The target was a bacterial nucleotidyltransferase domain-containing protein.

Target sequence: MKRIEDIDTGLKPQVIAAIRGVLLEYPEIESAILYGSRATGQWRRASDIDLTLTGKSLTYARLCEIDYELDELLLPWKIDLSILHQIKNPELVRRIEIDGVLLYEAHTKDETVTPSVSGNTS

Starting antibody Fv, with each chain numbered sequentially: VH: EVQLVESGGGLVQPKGSLKLSCAASGFTFSDYRMNWVRQAPGKGLEWVARIRRKRKSYVTYYADSVKDRFTISRDDSQSMLYLQMNNLKTEDTAMYYCVRIGFEYWGQGTSVTVSS VL: DIQMTQSPASLSASVGETVTITCRASGNIGVNLAWFQQKQGKSPQLLVYNAGTLADGVPSRFSGSGSGTQYSLKINSLQPEDFGSYYCQHERSKSVTFGGGTKLEIK

Predicted structure:
């Protein structure tokens, strides 16, 4: 799958970083895939940000929380958020598979900022 | 299994106060924003208040009808949601429900009657 | 704030009939609309979220549709357990709004 850095999505690096900052708070997210016109290069300035999340532990309640935190970024574009395995439209699923661009991917090992367990002094 | 159990309802006089509680179990309570919703007898559903997670500084939101009279709060260490209701009015008479974000899980409700 | 106008306020129908309940938003809410069923004396139960996605365990005779400002809940082939009250709902980060409700009664 293509990575966001390789595609002209019309989104500035600060916008992508802000979105990633929200997603980082949710360990059940495995990846976030950009699709639609911004993924194919056919975007206009007012185009929506079409984003689908992967992760078998994602639930509707967590999607609601993520969606509202993305909305609170106050970006000028609407973010259309979904969970990939809950999309029922097979045409849409196929387009995501073909045209999708990886915006976010969780690290398999994220201990870099976690306090050491062996340091149980404070 | 997710469970939400409300308590603390009862009969109270106008201008009185009451504190509702909701005990949560079956999920990581601190990861979810929480709501109170009420339903007056024979009437529809009315959202009352919402509280965000600790990570978002426990920011709260209120319906205009209860603003400055009700205070939503939470204790994440005990998995408890609260609603402090002050200066109660007869219009506050309702069944009060504890509800998690996404609105999939509701408590059974606790009844509040405000009557002289 | 977004207001939700639900119609009809009450509806009588027979078992086996198909009914449609509608909800109108005062502004564009996209697909951010849910439907709830409430049986007498019980807590509300989520039926549909994101306008058209059925909640777990909800029979396929229920369907939701719409986007923007106009939404519908359709119940095909009514069963005795489907009678009760129905509410549409829009949830935002700062507030939640319910429709006025529709009471579905057996004819």
């Amino acid at each position: 799958m293509k990575r966001i850095e390789d595609i002209d999505t019309g989104l500035k690096p600060q916008v992508i970083a802000a979105i990633r900052g929200v997603l980082l708070e949710y360990p059940e997210i495995e990846s976030a895939i950009l699709y639609g016109s911004r993924a194919t290069g056919q975007w206009r300035r007012a185009s929506d940000i079409d984003l689908t999340l992967t992760g078998k532990s994602l639930t509707y309640a967590r999607l609601c929380e993520i969606d509202y935190e993305l909305d609170e970024l106050l970006l000028p574009w609407k973010i259309d958020l979904s969970i990939l395995h809950q999309i029922k439209n097979p045409e849409l699923v196929r387009r995501i598979e073909i045209d999708g661009v990886l915006l976010y991917e969780a690290h398999t090992k994220d201990e870099t900022v976690t306090p050491s367990v062996s340091g149980n002094t404070s | 299994e997710v469970q939400l159990v409300e308590s603390g309802g009862g009969l109270v006089q106008p201008k009185g106060s009451l504190k509702l509680s909701c005990a949560a179990s079956g999920f990581t309570f601190s990861d979810y924003r929480m709501n109170w919703v009420r339903q007056a007898p024979g009437k529809g559903l009315e959202w009352v208040a919402r509280i965000r997670r600790k990570r978002k500084s426990y920011v709260t939101y209120y319906a205009d009808s209860v603003k400055d009279r009700f205070t939503i709060s939470r204790d994440d260490s005990q998995s408890m949601l609260y609603l402090q209701m002050n200066n109660l009015k007869t219009e506050d008479t309702a069944m009060y429900y504890c509800v998690r974000i996404g609105f999939e899980y509701w408590g059974q409700g606790t009844s509040v009657t405000v009557s002289s | 704030d977004i207001q939700m106008t639900q119609s009809p306020a009450s509806l009588s129908a027979s078992v086996g009939e198909t009914v449609t309940i509608t909800c109108r938003a005062s502004g564009n809410i996209g697909v951010n609309l849910a439907w709830f069923q409430q049986k007498q004396g019980k807590s509300p139960q989520l039926l549909v979220y994101n306008a058209g996605t059925l909640a777990d365990g909800v029979p396929s005779r229920f369907s939701g549709s719409g986007s923007g400002t106009q939404y519908s809940l359709k119940i095909n082939s009514l069963q005795p357990e489907d009678f009760g009250s129905y509410y549409c709902q829009h949830e935002r980060s700062k507030s939640v709004t319910f429709g006025g409700g529709t009471k579905l009664e057996i004819k």

All structures and effects on binding described here were predicted by computer, and none was measured.

## Mutant 1: heavy D31E

In the starting design, which served as the first reference, heavy D31 in CDR-H1 made a backbone hydrogen bond to target R62. Replacing it with glutamate left predicted binding about the same, and the reference was kept. The longer side chain formed a salt bridge with R62, but the backbone bond was gone, so one polar contact may simply have paid for the other.

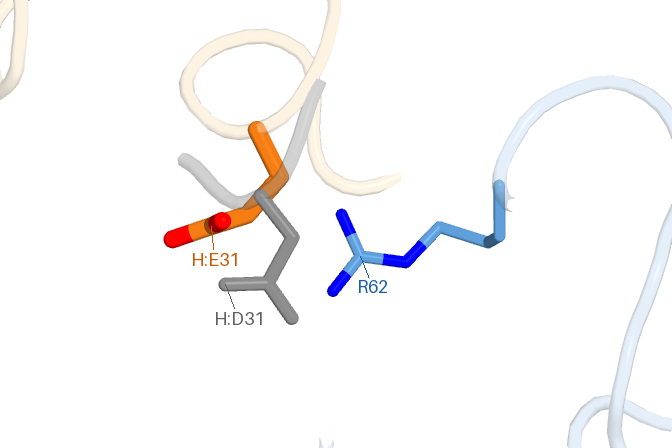
Heavy D31E beside target R62, with the old side chain in gray, the new one in orange and target residues in blue. The close-ups each come from a single predicted structure, whose polar contacts are dashed; only those that persist from model to model count as bonds in the text.

## Mutant 2: heavy D31N/R53K

Heavy D31N was paired with a replacement in CDR-H2, where heavy R53 hydrogen-bonded to target Y26 and formed salt bridges with E65 and E69, despite lying near the positive R62. The modelled interaction was essentially unchanged, and neither replacement was adopted. Heavy N31 kept the backbone bond, which needs no charged side chain. Heavy K53 reproduced the arginine's contacts except the bridge to E69, suggesting that either cation could serve here.

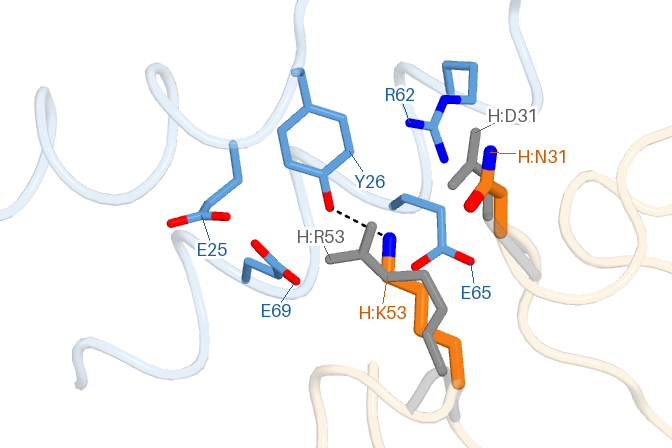
Heavy R53K and D31N with target E25, Y26, R62, E65 and E69.

## Mutant 3: heavy Y32H/R100A

Heavy Y32 lay against target A61 and R62, while heavy R100, at the base of CDR-H3, only grazed A61. With histidine and alanine in their places, the antibody was predicted to bind more weakly, so the reference stood. No reliable bound arrangement emerged. The smaller histidine may have covered the target helix less well, but this mutant could not separate the two replacements.

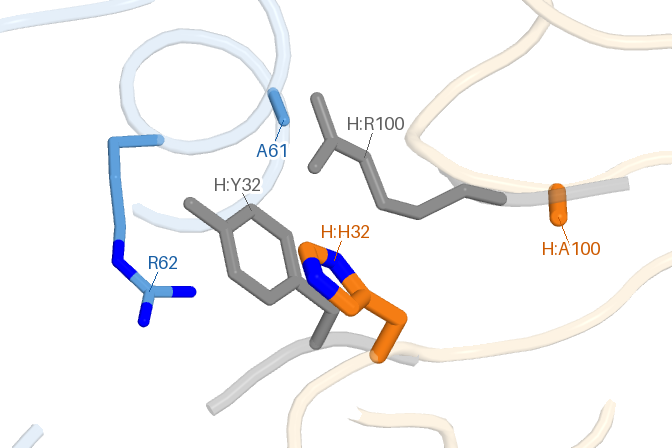
Heavy Y32H and R100A near target A61 and R62.

## Mutant 4: heavy R100A

Here heavy R100, with its marginal contact to target A61, was replaced on its own. The modelled interaction became much weaker, and the mutant was discarded. Its placement on the target was again uncertain. So slight a contact did not explain the loss, but an arginine at this position often braces CDR-H3, and it may have held the loop in shape. R100A alone could therefore have accounted for the previous result.

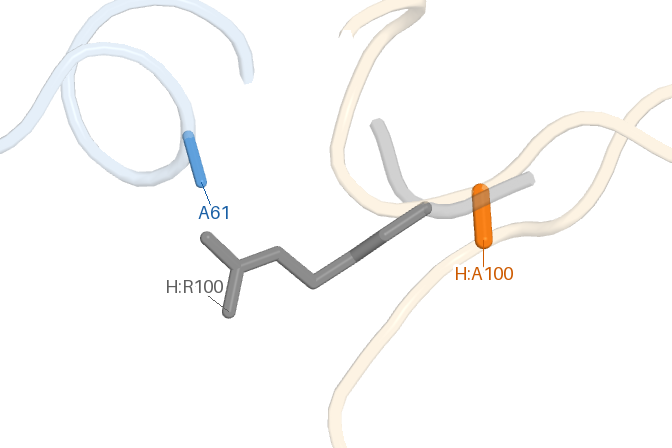
Heavy R100A near target A61.

## Mutant 5: light Y49W/S93K

Light Y49, a framework residue, rested on target Y60 and hydrogen-bonded to Q86, and light S93 in CDR-L3 sat against target Y68 and E72. Predicted binding fell sharply with tryptophan and lysine at these positions, and both were dropped. The complex could not be modelled with confidence. Tryptophan lacks the tyrosine hydroxyl and lysine needs far more room than serine, so either could have disturbed the fit.

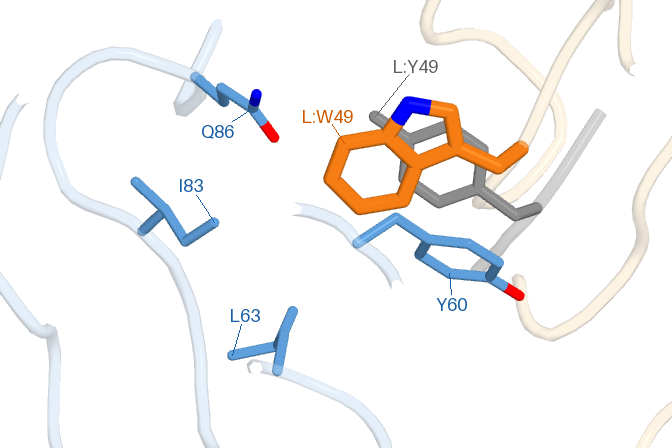
Light Y49W among target Y60, L63, I83 and Q86.

## Mutant 6: heavy R52L/G102R

Heavy R52 in CDR-H2 formed salt bridges with target E69 and E72, and heavy G102 in CDR-H3 just brushed Y60 and C64. The mutant was predicted to bind far more weakly and was set aside. No dependable model of the complex was obtained. Leucine could not pair with the glutamates, and an arginine in place of glycine may have crowded the helix or strained the loop.

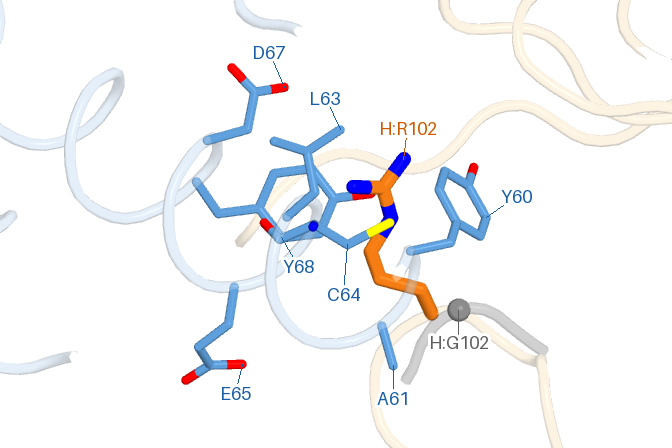
Heavy G102R, superimposed on the reference's pose, beside target Y60, A61, C64, E65 and Y68.

## Mutant 7: heavy Y32S with light R92I

These replacements removed the heavy Y32 ring from target A61 and R62, and the charge from light R92, which lay at the edge of target Y68. The modelled interaction got weaker, and the reference stayed. The binding geometry was unresolved. Lost aromatic packing was a plausible cause, as was lost attraction to an acidic surface, but neither was tested alone.

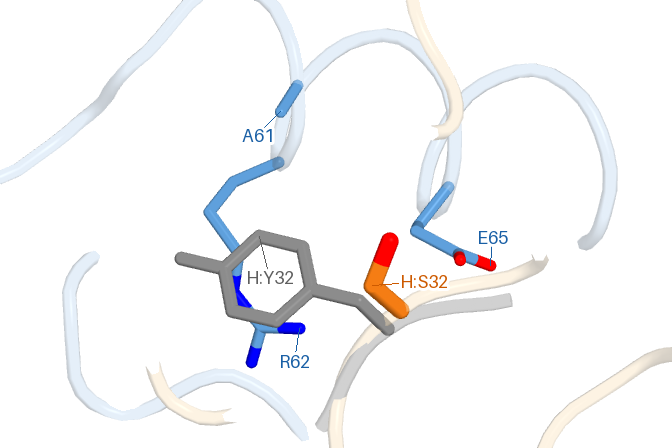
Heavy Y32S beside target A61, R62 and E65.

## Mutant 8: light T53I/E91D

Light T53 in CDR-L2 had no lasting contact with the target, whereas light E91 in CDR-L3 packed against target Y68 and hydrogen-bonded to it. This mutant was predicted to bind more tightly and became the reference.

Light I53 now packed on target Q86, and the shorter D91 kept both interactions with Y68. Heavy R50 gained a hydrogen bond to Y68, and light R92 formed a salt bridge with target D67 and leaned on D71, although heavy Y32 lost contact with R62. The added nonpolar surface, a closer fit around Y68, or both may have been responsible.

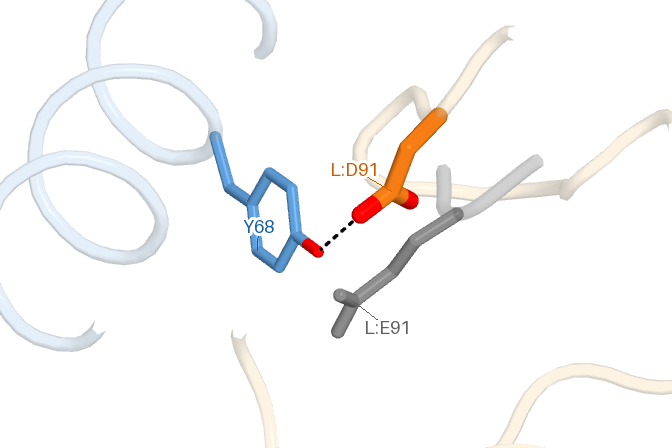
Light E91D beside target Y68.

## Mutant 9: heavy I101V with light V31I

Heavy I101 in CDR-H3 packed on target C64, E65 and Y68, and light V31 in CDR-L1 touched D80 on a target strand. The modelled interaction grew stronger, and both replacements were carried forward. Heavy V101 retained E65 and Y68 but gave up C64, while light I31 still lay against D80. The contacts offered no clear explanation, though trimming one side chain and extending the other may have let the antibody sit more comfortably.

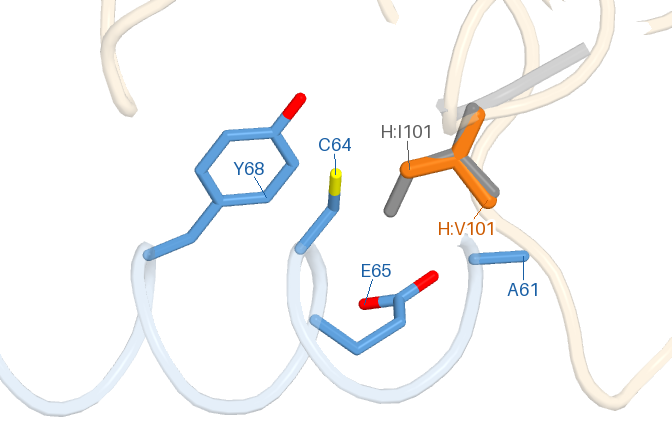
Heavy I101V with target A61, C64, E65 and Y68.

## Mutant 10: heavy R33S

Heavy R33 in CDR-H1 packed on target E65 and Y68, formed salt bridges with E65 and E72, and made a backbone hydrogen bond to E65. With serine there, the antibody was predicted to bind much more tightly, and this mutant took over as the reference.

Heavy S33 kept the backbone bond and added a further hydrogen bond to E65. Heavy R52 now paired with E65 and packed on Y68, and heavy R53 settled against target Y26, while heavy K56 lost a salt bridge to E25. The large arginine had probably competed with its positive neighbours for space and partners. A small residue apparently let R52 take on its role with less crowding.

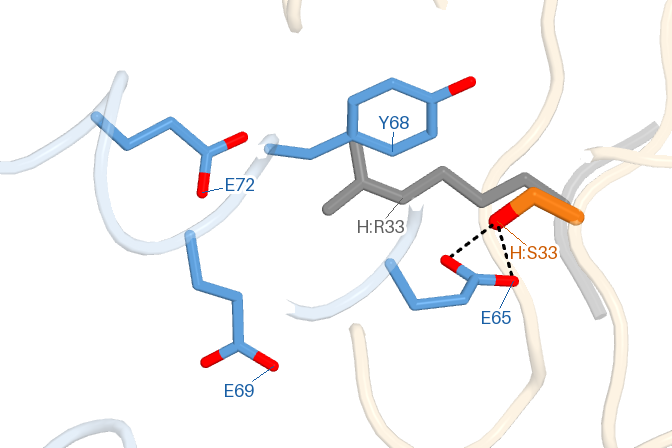
Heavy R33S with target E65, Y68, E69 and E72.

## Mutant 11: heavy D31E with light I31N

In the reference, heavy D31 made its backbone hydrogen bond to target R62, and light I31 both packed on target D80 and made a backbone bond to it. Predicted binding hardly moved, and the reference was retained. Heavy E31 added a salt bridge to R62, and light N31 kept the D80 contacts while hydrogen-bonding to the backbone of target L81. These exposed polar groups may have gained little over their interactions with water.

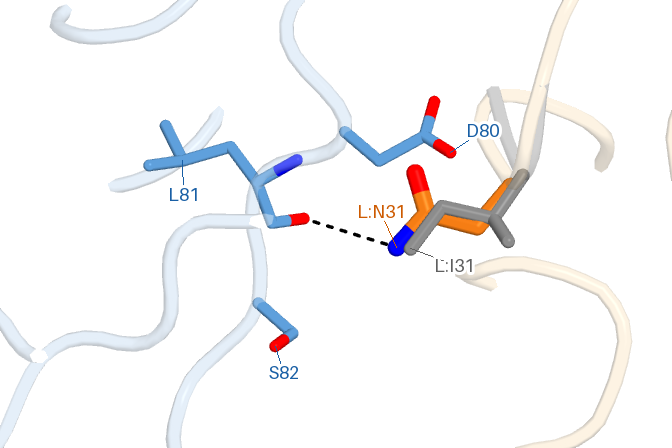
Light I31N beside target D80, L81 and S82.

## Mutant 12: heavy S33A/K56S

Heavy S33 hydrogen-bonded to target E65, and heavy K56 in CDR-H2 lay against E69 in a salt bridge. The mutant was predicted to bind about as well as the reference, which remained in place. Heavy A33 kept only the backbone bond, and S56 scarcely reached E69. Heavy R53 also lost its Y26 packing and E69 bridge, and light L46 lost contact with target Y60. This tolerance suggested that small size mattered more than the hydroxyl at heavy 33, and that the K56 charge was dispensable.

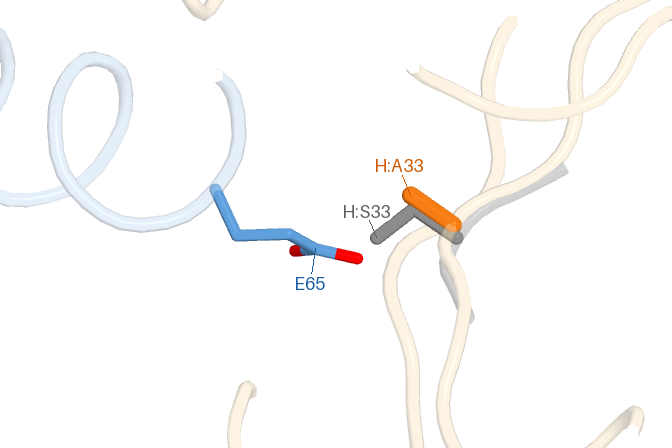
Heavy S33A beside target E65.

## Mutant 13: heavy E104Y with light Y49N

Heavy E104 in CDR-H3 was on the fringe of target Y60 and A61, while light Y49 packed on Y60 and Q86 and hydrogen-bonded to Q86. A much weaker interaction was predicted, and the pair was rejected. Heavy Y104 packed on A61. Light N49 touched Y60 and C64 and made a backbone bond to Y60, but no longer engaged Q86. The new contacts probably could not substitute for the light-chain tyrosine, although removing the heavy-chain glutamate may also have unsettled CDR-H3.

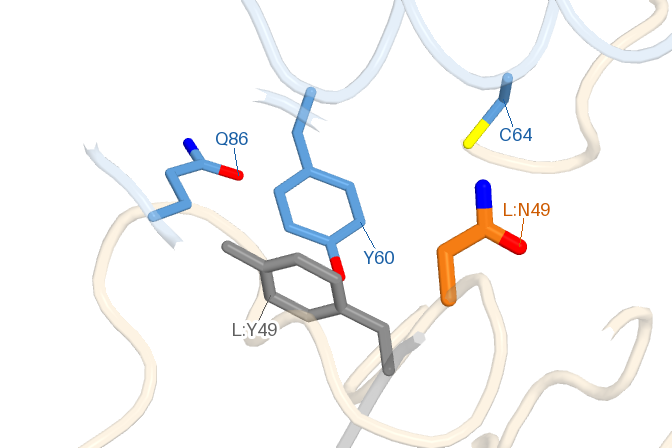
Light Y49N with target Y60, C64 and Q86.

## Mutant 14: heavy R50Y with light G30L

Heavy R50 in CDR-H2 packed on target Y68 and hydrogen-bonded to it, and light G30 in CDR-L1 lightly touched target K78 and D80. The modelled interaction weakened greatly, leaving the reference unchanged. Heavy Y50 made only glancing contact with Y68. Light L30 pressed against target D48, K78 and D80, and light I31 lost its backbone bond to D80. A looser hold on Y68 and a greasy side chain among charged residues were both plausible causes.

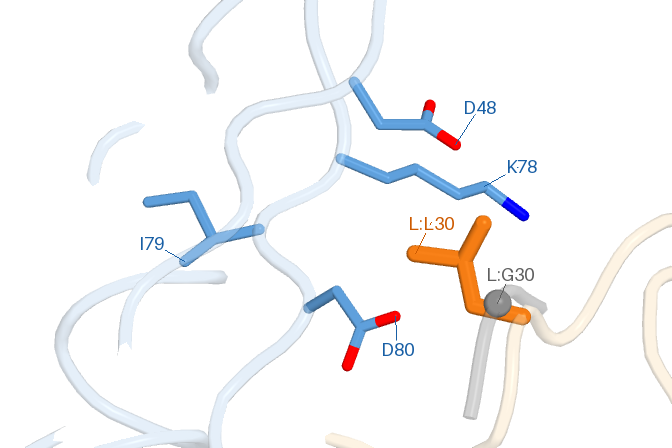
Light G30L among target D48, K78, I79 and D80.

## Mutant 15: light I31G/S93K

Light I31 held target D80 through packing and a backbone bond. Light S93 nestled against target Y68, D71 and E72 and hydrogen-bonded to D71. The mutant was predicted to bind more weakly and was not kept. Light G31 made no sustained contact, and K93 still touched Y68 and E72 but lost D71. A new salt bridge from heavy K56 to target E72 evidently did not compensate. The loss could have come from either site, since S93K was never tested alone.

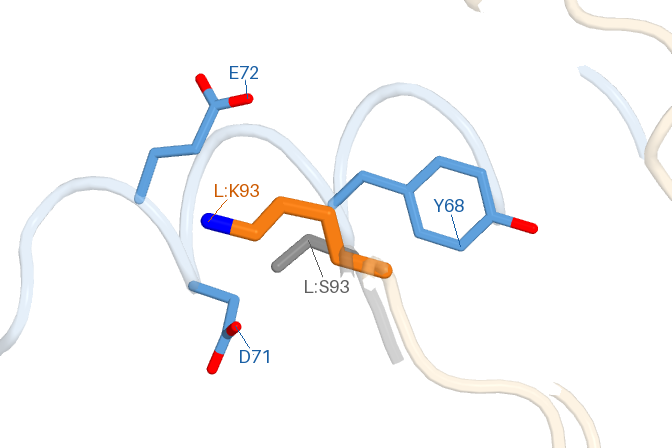
Light S93K with target Y68, D71 and E72.

## The overall best design

Mutant 10 was the best design, carrying heavy R33S/I101V and light V31I/T53I/E91D. It was predicted to bind far more tightly than the starting antibody, with a confidently modelled interface.

Final sequence: VH: EVQLVESGGGLVQPKGSLKLSCAASGFTFSDYSMNWVRQAPGKGLEWVARIRRKRKSYVTYYADSVKDRFTISRDDSQSMLYLQMNNLKTEDTAMYYCVRVGFEYWGQGTSVTVSS VL: DIQMTQSPASLSASVGETVTITCRASGNIGINLAWFQQKQGKSPQLLVYNAGILADGVPSRFSGSGSGTQYSLKINSLQPEDFGSYYCQHDRSKSVTFGGGTKLEIK

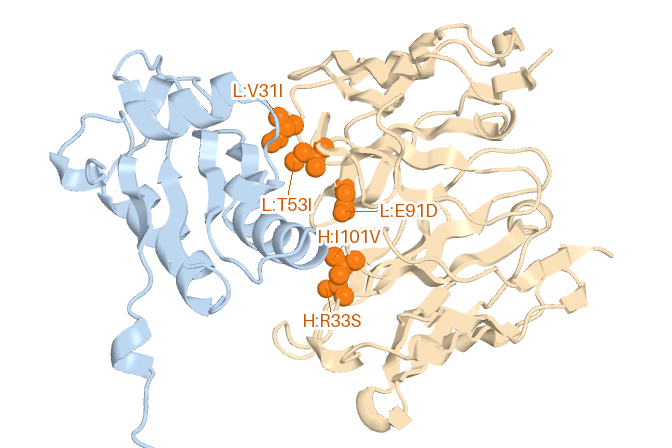
The whole final complex, with the target in pale blue, the antibody in pale orange and the side chains that differ from the start as orange spheres.

The predictions favored a binder built around the target's acidic helix from Y60 to E72. Its glutamates and nearby E25 were met by heavy R52, R53 and R55, with lysine tolerated at heavy 53. The clearest gain came from making room beside these cations with a small residue at heavy 33. Target Y68 was held by hydrogen bonds from heavy R50 and light D91, and by compact side chains at heavy V101 and light S93.

Around this core, the preferred design placed tyrosines at heavy 32 against target A61 and at light 49 against Y60 and Q86, with light I53 also covering Q86. At light 31, isoleucine or asparagine maintained contact with target D80.

The predictions argued against crowding heavy 33 with arginine or trimming heavy R100 to alanine. Less certainly, because those replacements came in pairs, they disfavored altering the two tyrosines, removing heavy R50 or R52, leaving light 31 without a side chain, and adding bulk at heavy G102, light G30 or light S93. Extra polar contacts at the rim brought no predicted benefit.